# Designing a minibinder for FabZ

The target is FabZ from Bacteroidota.

Target sequence: MKHGIPLPIIDQDIIQQCIPQRPPMLMLDSLLAYASSSITVGLTVTSDNIFTQNSALQEAGVLEHMAQAVALHTGYGYFLRQEEAPIGYIGSISNLGIFDLPQVGQQIISTADIIQEFAGVTLVAIRSEVDGKLIAEGQMKTVIAK

Starting binder: VRVYDFEPTGELTIRVRLADGSSVRFSLADLRQALSGPTDDEETWRAQKEVLEDLQEAMREASRR

Structure prediction before any mutation:
């Protein structure tokens, strides 16, 4: 807490210290809110995003963005504690729905909430919105590798 | 047995909820790496992109059926 950087964080160097993805696969541009069991992140869709086709971010990009939101919650927690983040990965994804594709110039805002943790497994619910409208949702189980 | 028990050594399973309320399951090689792995060079991120686009096409095909 006392070493925290004020939110929002748009500094890509800080975000890249928290997750393993790098441009052009980096699908987050802002950390908007953080708590022990929740994170809110953003991405403004650009025409040069590697998943933008027909002026819209395609499902592959939306899913990657959602996965990176979950990863950032873990990574930023370790960043705040000045610890090296362990290797983590996704064990499963369930109830995935992608209902609309965000267009160039729109901002995806995604909230990931930790629902439960036990035995090295974290269950996370993710909801993604554009202009307050739900465009995607799903659940991810994540695991920290040893 | 807990609902959260799983082994990380298998292929990543993704369950997608379709518009008709049914669910479809996808498992593709290298999908876990594409969603969680580092992207240190161009060869790596292009491979990750290809895997994710294969999943995207599979999801679209399931929705059309």
């Amino acid at each position: 807490m006392k070493h925290g950087i004020p939110l929002p964080i748009i500094d890509q160097d800080i975000i890249q210290q928290c997750i393993p993805q790098r441009p052009p696969m980096l699908m987050l541009d802002s950390l908007l809110a953080y708590a022990s069991s929740s994170i809110t992140v953003g991405l403004t869709v650009t025409s040069d995003n590697i998943f933008t086709q027909n002026s819209a971010l395609q499902e592959a990009g939306v899913l990657e963005h959602m996965a990176q939101a979950v990863a950032l919650h873990t990574g930023y927690g370790y960043f705040l504690r000045q610890e090296e983040a362990p290797i983590g990965y996704i064990g499963s994804i369930s109830n995935l729905g992608i209902f609309d594709l965000p267009q160039v110039g729109q901002q995806i805002i995604s909230t990931a909430d930790i629902i439960q943790e036990f035995a090295g497994v974290t269950l996370v619910a993710i909801r993604s919105e554009v202009d307050g409208k739900l465009i995607a949702e799903g659940q991810m189980k994540t695991v920290i590798a040893k | 047995v807990r609902v959260y028990d799983f082994e990380p050594t298998g292929e990543l399973t993704i369950r997608v909820r379709l518009a008709d309320g049914s669910s479809v399951r996808f498992s593709l090689a290298d999908l876990r790496q594409a969603l969680s792995g580092p992207t240190d060079d161009e060869e790596t991120w292009r491979a990750q992109k290809e895997v994710l686009e294969d999943l995207q096409e599979a999801m679209r095909e399931a929705s059309r059926r």

Every structure and binding effect here is a computed prediction, and nothing has been measured.

## The binder's N-terminal loop and strand

We begin with Val1 to Met and Asp5 to Leu, at binder positions that have no steady hold on the target. The verdict on this pair is greatly reduced predicted binding. Neither new side chain finds a partner, so the contacts don't explain the drop. We keep the starting design as our working design.

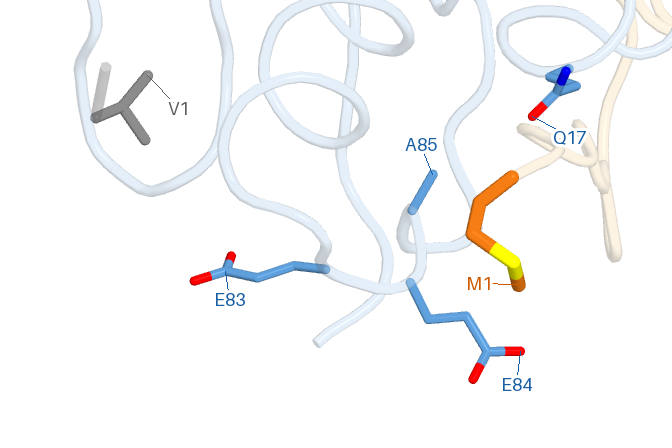
Val1 to Met near target Gln17, Glu83, Glu84 and Ala85, with the old side chain in gray, the new one in orange and target residues in blue. In every panel, a dashed line is a polar contact in that particular model; the description keeps to bonds found in a majority of the models.

Next come Pro8 to Ile and Arg17 to Thr, again at positions without steady contact. Introducing them is predicted to lower binding. The new residues also stay clear of the target. Perhaps the loop misses proline's rigidity, but we can't separate the two effects.

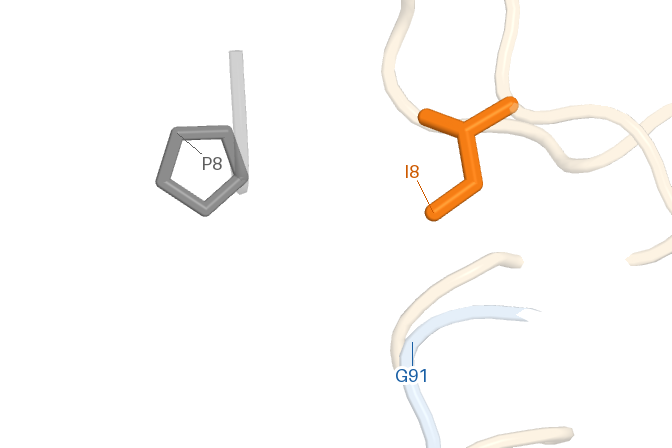
Pro8 to Ile near target Gly91.

Now we try Pro8 to Leu with Ile14 to Val; neither original touches the target steadily. With these in place, modelled binding stays about level. Both remain unengaged, although binder Val3 picks up the target's Asn95. Proline is apparently dispensable in this combination, and the working design stays as it is.

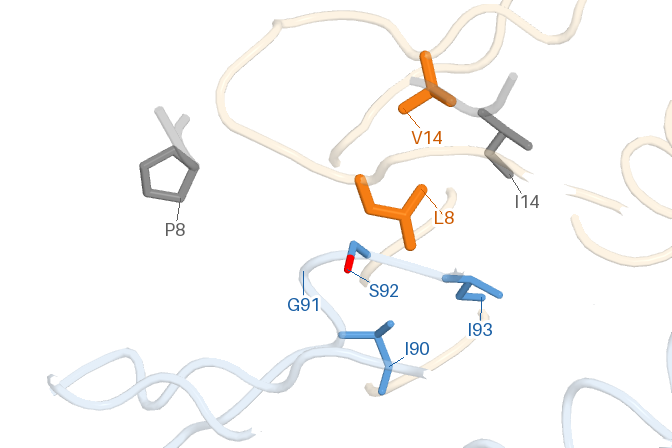
Pro8 to Leu and Ile14 to Val near target Ile90, Gly91, Ser92 and Ile93.

## The binder's loops and first helix

This step pairs Tyr4 to Glu with Thr39 to Ser. Tyr4 has no steady partner, while Thr39 rests against the target's Gln21 and Met25 and hydrogen-bonds to its Arg22 backbone. The short version: likely better binding. Ser39 keeps the hydrogen bond and the Met25 contact but releases Gln21, and Glu4 stays free. A hydroxyl without threonine's methyl seems sufficient here, though either replacement could supply the gain. We carry both forward.

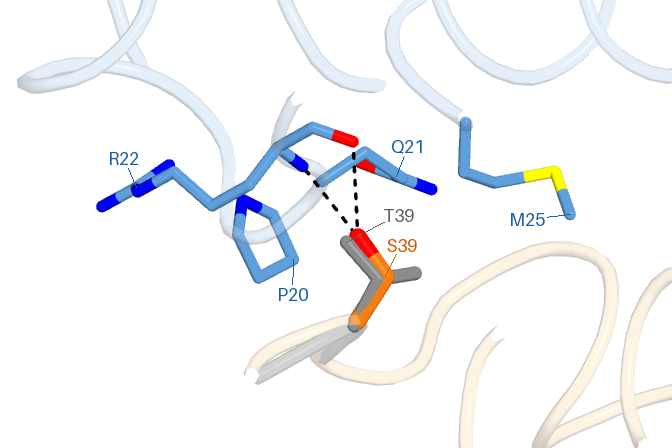
Thr39 to Ser beside target Pro20, Gln21, Arg22 and Met25.

From there we take Asp5 to Leu and Pro8 to Ile, where the old residues still lack steady contacts. With this pair, the binder likely ranks below the working design. Leu5 reaches the target's Ile93, binder Arg2 forms a salt bridge with target Glu137, and Ile8 touches nothing steadily. So added contacts don't guarantee a better prediction, and we leave these behind.

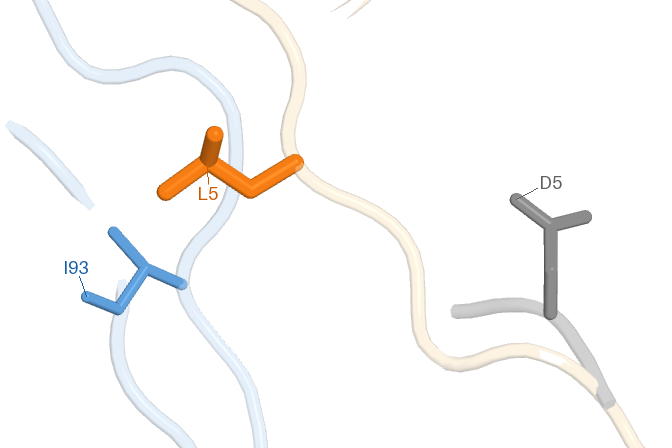
Asp5 to Leu beside target Ile93.

Consider Ala19 to Glu and Arg32 to Glu. Ala19 shares a backbone hydrogen bond with the target's Leu96, and Arg32 lies against its Tyr89. Once these are in the sequence, predicted affinity is lower. Glu32 still touches the tyrosine, but Glu19 loses the backbone bond. That loss may matter, as may putting a negative charge beside an aromatic ring, which generally prefers a cation.

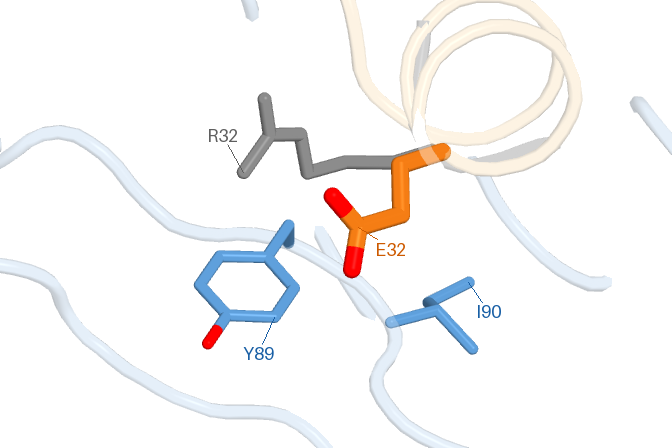
Arg32 to Glu beside target Tyr89 and Ile90.

## The binder's helices and the target's strands

Our next replacements are Ala34 to Gly and Lys49 to Val. Ala34 grazes the target's Glu64, while Lys49 lies across its Ile50 and Phe51. The verdict is sharply reduced predicted binding. Val49 reaches only Phe51. Despite new contacts from binder Phe6 and Ile14, Trp45 loses target Ile50 and Leu35 loses its hydrogen bond to target Gln21. Lysine's long hydrocarbon stem probably covers this patch better, and both glycine and valine tend to weaken helices.

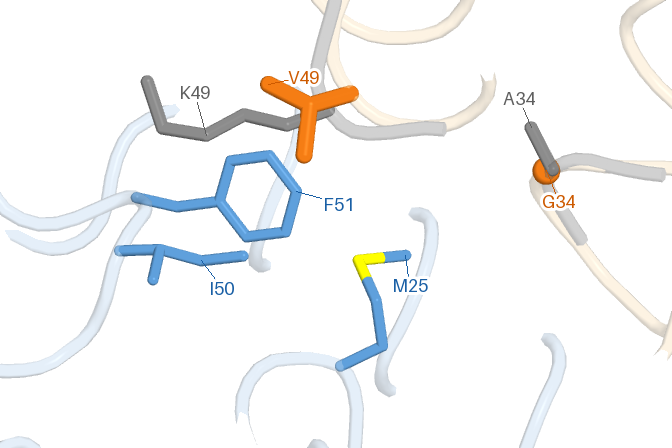
Lys49 to Val and Ala34 to Gly with target Met25, Ile50 and Phe51.

Here we combine Arg17 to Tyr, Ala19 to Leu, Leu28 to Arg and Ala34 to Met. Arg17 pairs through its backbone with the target's Ile93, Asn95 and Leu96 and touches Ser94, and Ala19 bonds to that same Leu96. Leu28 and Ala34 only brush target Ile90 and Glu64, respectively. Introducing the set is expected to lower binding greatly. Tyr17 preserves the pairing, as backbone bonds often allow. Leu19 trades its bond for packing on target Asn95, Gly97 and Phe99, Arg28 has no partner, and Met34 still just brushes Glu64. Binder Leu35 also loses target Leu63, so disturbed helix packing is one possible cause.

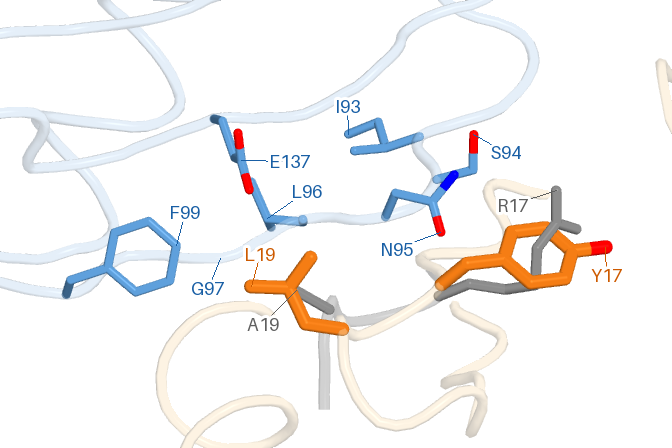
Arg17 to Tyr and Ala19 to Leu with target Ile93, Ser94, Asn95, Leu96, Gly97, Phe99 and Glu137.

Now take Arg2 to Lys, Ile14 to Leu, Ala34 to Leu and Glu53 to Gln. Ile14 sits against the target's Ser92; the others, in order, skim its Val143, Glu64 and Ala60. With these in place, predicted binding falls steeply. The binder no longer settles into a reliable position, so we have no contacts to interpret. Every step that changes Ala34 has fared poorly, but always alongside other replacements.

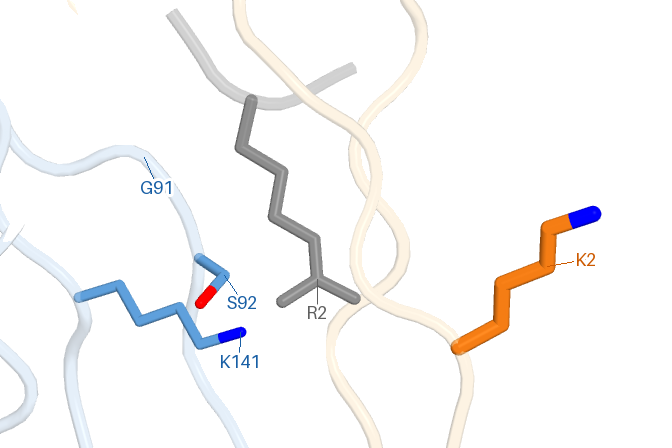
Arg2 to Lys, laid onto the earlier pose, near target Gly91, Ser92 and Lys141.

Then come Glu4 to His and Arg32 to Gly. Glu4 is free, and Arg32 leans on the target's Tyr89. The short version: likely worse binding. His4 gains a backbone hydrogen bond with target Asn95, but Gly32 has no side chain to offer the tyrosine. Losing that packing, with a more flexible helix, plausibly outweighs the new bond.

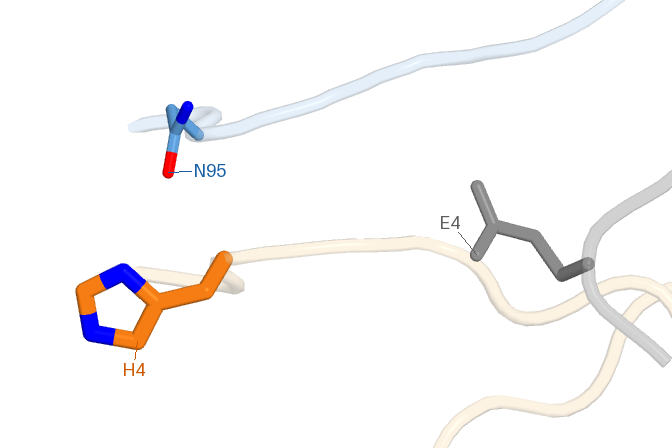
Glu4 to His beside target Asn95.

## Around the target's Tyr89

This step brings Val1 to Met, Asp5 to Leu, Phe6 to Ile and Asp30 to Gly. Of the old residues, only Val1 has a steady contact, with the target's Tyr89. With this set, the binder likely ranks above the working design. The pose shifts: Ile6 makes a backbone hydrogen bond to that tyrosine, Pro8 settles against it, and binder Leu12 meets target Ile90 and Ser92. Met1, Leu5 and Gly30 have no steady partners. The loop's new seating may explain the gain, though no single replacement earns the credit. Notice that Met1 and Leu5 fared badly in our first step, so context matters. We carry all four forward.

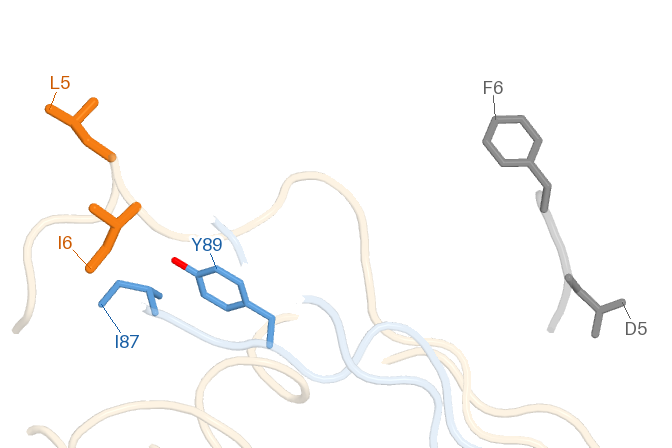
Phe6 to Ile and Asp5 to Leu near target Ile87 and Tyr89.

We follow with Pro8 to Ile and Glu43 to Pro. Pro8 now rests on the target's Tyr89, while Glu43 has no steady contact. Once both are in the sequence, computed affinity is much lower. The pose moves, and Ile8 packs on target Ile90 and Gly91, bonding to the latter's backbone. The binder's N-terminus finds new partners, but Leu12 loses its packing and Thr13 its backbone bond to target Ile93. The strand pairing seems disrupted, and Pro43, still unengaged, may also strain the second helix.

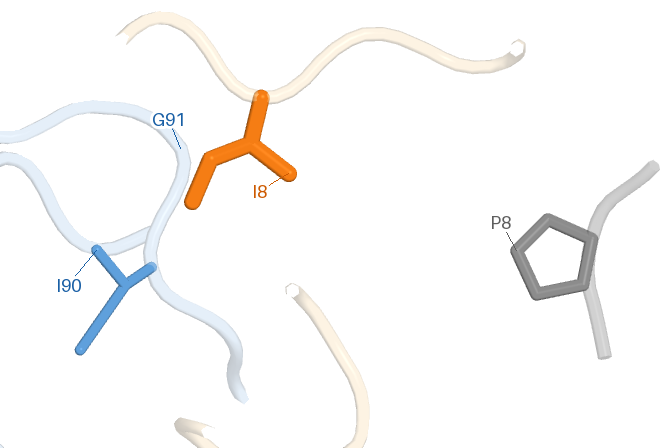
Pro8 to Ile beside target Ile90 and Gly91.

## The helical face and its neighboring loops

Next are Ile6 to Leu, Pro8 to Ile, Ser39 to Ala and Gln56 to Asn. Ile6 and Pro8 hold the target's Tyr89, Ser39 bonds to its Arg22 backbone, and Gln56 both packs on and bonds to its Glu59 and Ala60. The verdict is greatly reduced predicted binding. Leu6 and Ile8 let go, as do the Leu12 packing and Thr13 bond. Ala39 keeps only target Met25, and Asn56 only packing on Glu59. Alanine has no hydroxyl, and asparagine is probably too short to reach those backbone atoms.

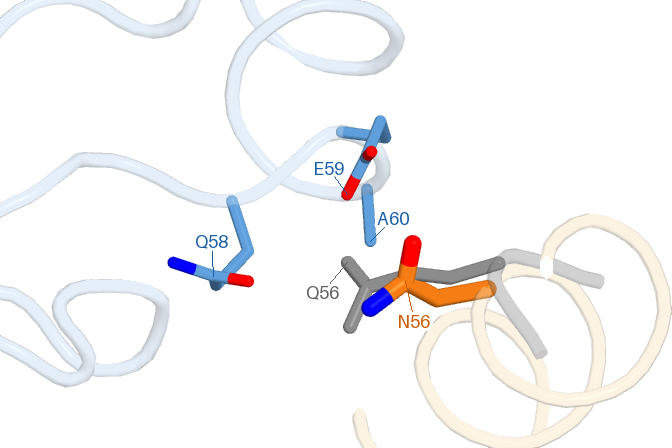
Gln56 to Asn beside target Gln58, Glu59 and Ala60.

We turn to Glu7 to Asp, Ile14 to Val, Leu35 to Phe and Leu52 to Phe. On the target, Glu7 grazes Tyr89, Ile14 covers Ile93 and Leu96, and Leu52 meets Phe51 and Glu64. Leu35 nestles against target Leu63, Glu64 and Ala67, with a backbone bond to Gln21. Introducing these is predicted to lower binding sharply. Asp7 loses touch, Val14 keeps only target Ile93, and Phe52 swaps target Phe51 for Ala60 and Leu63. Phe35 leaves leucine's site and merely skims other residues, while binder Ser36 and Pro38 lose their holds on target Ile90 and Pro20. The ring may be too bulky there.

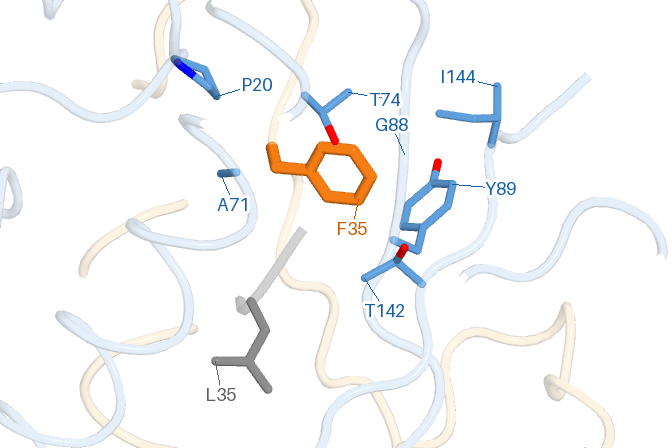
Leu35 to Phe among target Pro20, Ala71, Thr74, Gly88, Tyr89, Thr142 and Ile144.

Now for Ile6 to Val, Leu35 to Asn, Gln48 to His and Leu55 to Ala. Ile6 and Leu35 hold the contacts we just saw, while Gln48 and Leu55 brush the target's Met25 and Leu63, respectively. With these in place, modelled binding falls a long way. The pose shifts, Val6 disengages, and Asn35 moves to target Ile87. His48 packs on target Met25 and bonds to Glu64, and Ala55 still brushes Leu63, but several loop and strand contacts disappear. A polar amide probably suits leucine's largely hydrophobic site poorly.

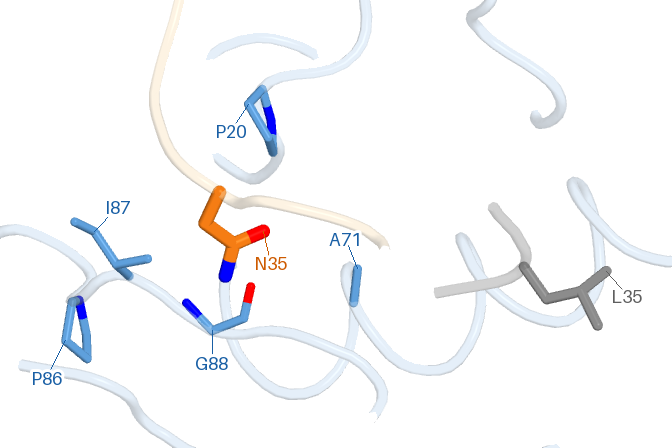
Leu35 to Asn among target Pro20, Ala71, Pro86, Ile87 and Gly88.

Here we make Pro8 to Ile, Leu12 to His, Ala19 to Pro and Ser39 to Thr. On the target, Pro8 touches Tyr89, Leu12 touches Ile90 and Ser92, and Ser39 holds Arg22 and Met25; Ala19 is now free. The short version: likely much worse binding. The pose shifts, with Ile8 again at target Ile90 and Gly91. His12 and Pro19 have no partners, and binder Thr13 and Ile14 lose their grip on the target strand. Thr39 keeps its hydrogen bond and regains target Gln21, so the trouble more likely lies along the strand.

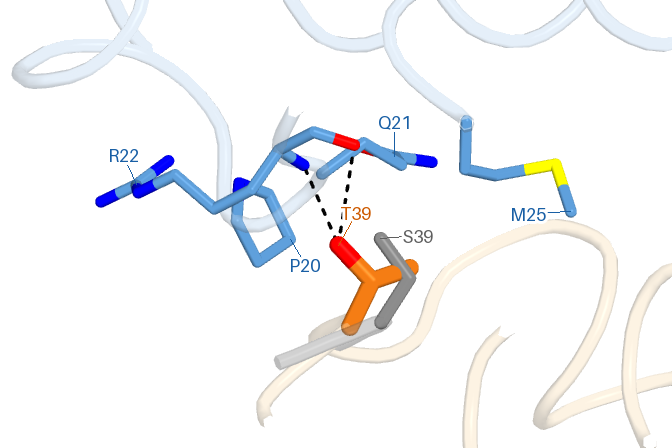
Ser39 to Thr beside target Pro20, Gln21, Arg22 and Met25.

## What FabZ asks of a binder

The best design carries Val1 to Met, Tyr4 to Glu, Asp5 to Leu, Phe6 to Ile, Asp30 to Gly and Thr39 to Ser. Its predicted binding is far better than the start's, and its interface is modelled with confidence.

Final binder: MRVELIEPTGELTIRVRLADGSSVRFSLAGLRQALSGPSDDEETWRAQKEVLEDLQEAMREASRR

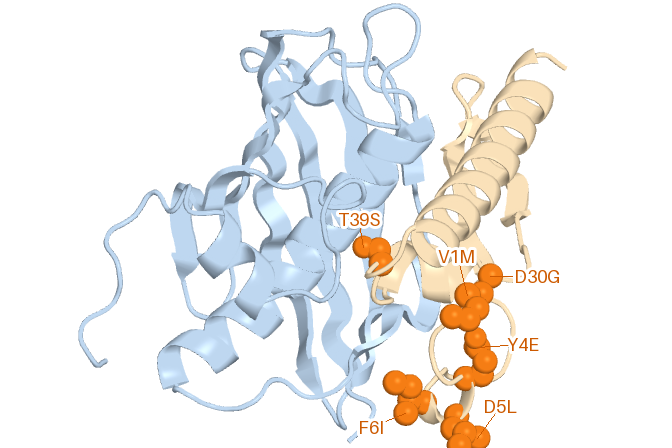
The final complex, with the target in pale blue, the binder in pale orange and side chains that differ from the start as orange spheres.

The predictions favor a binder strand whose Thr13, Arg15 and Arg17 pair through their backbones with the target's Ile93 to Leu96, supported by hydrophobic Leu12, Ile14 and Val16. They favor Ile6, Pro8 and the long side chain of Arg32 around the target's Tyr89.

Across the helices, they favor an aliphatic Leu35 against target Leu63 and Ala67, and a small hydroxyl at binder position 39 for the target's Arg22 backbone. Binder Trp45, Lys49 and Leu52 supply broad nonpolar surfaces for the target patch that includes Met25, Ile50 and Phe51. Gln56 supplies a long amide for the target's Glu59 and Ala60 backbone, and Arg60 a positive charge for that glutamate. Some of these, including Trp45 and Arg60, were never varied.

Because the replacements came in groups, the warnings are inferences. The predictions disfavor isoleucine at binder position 8, an aromatic or polar residue at 35, shorter side chains at 32, 49 and 56, and glycine or extra bulk at 34. Above all, they disfavor gaining new contacts at the cost of the strand pairing or the seating of Leu35.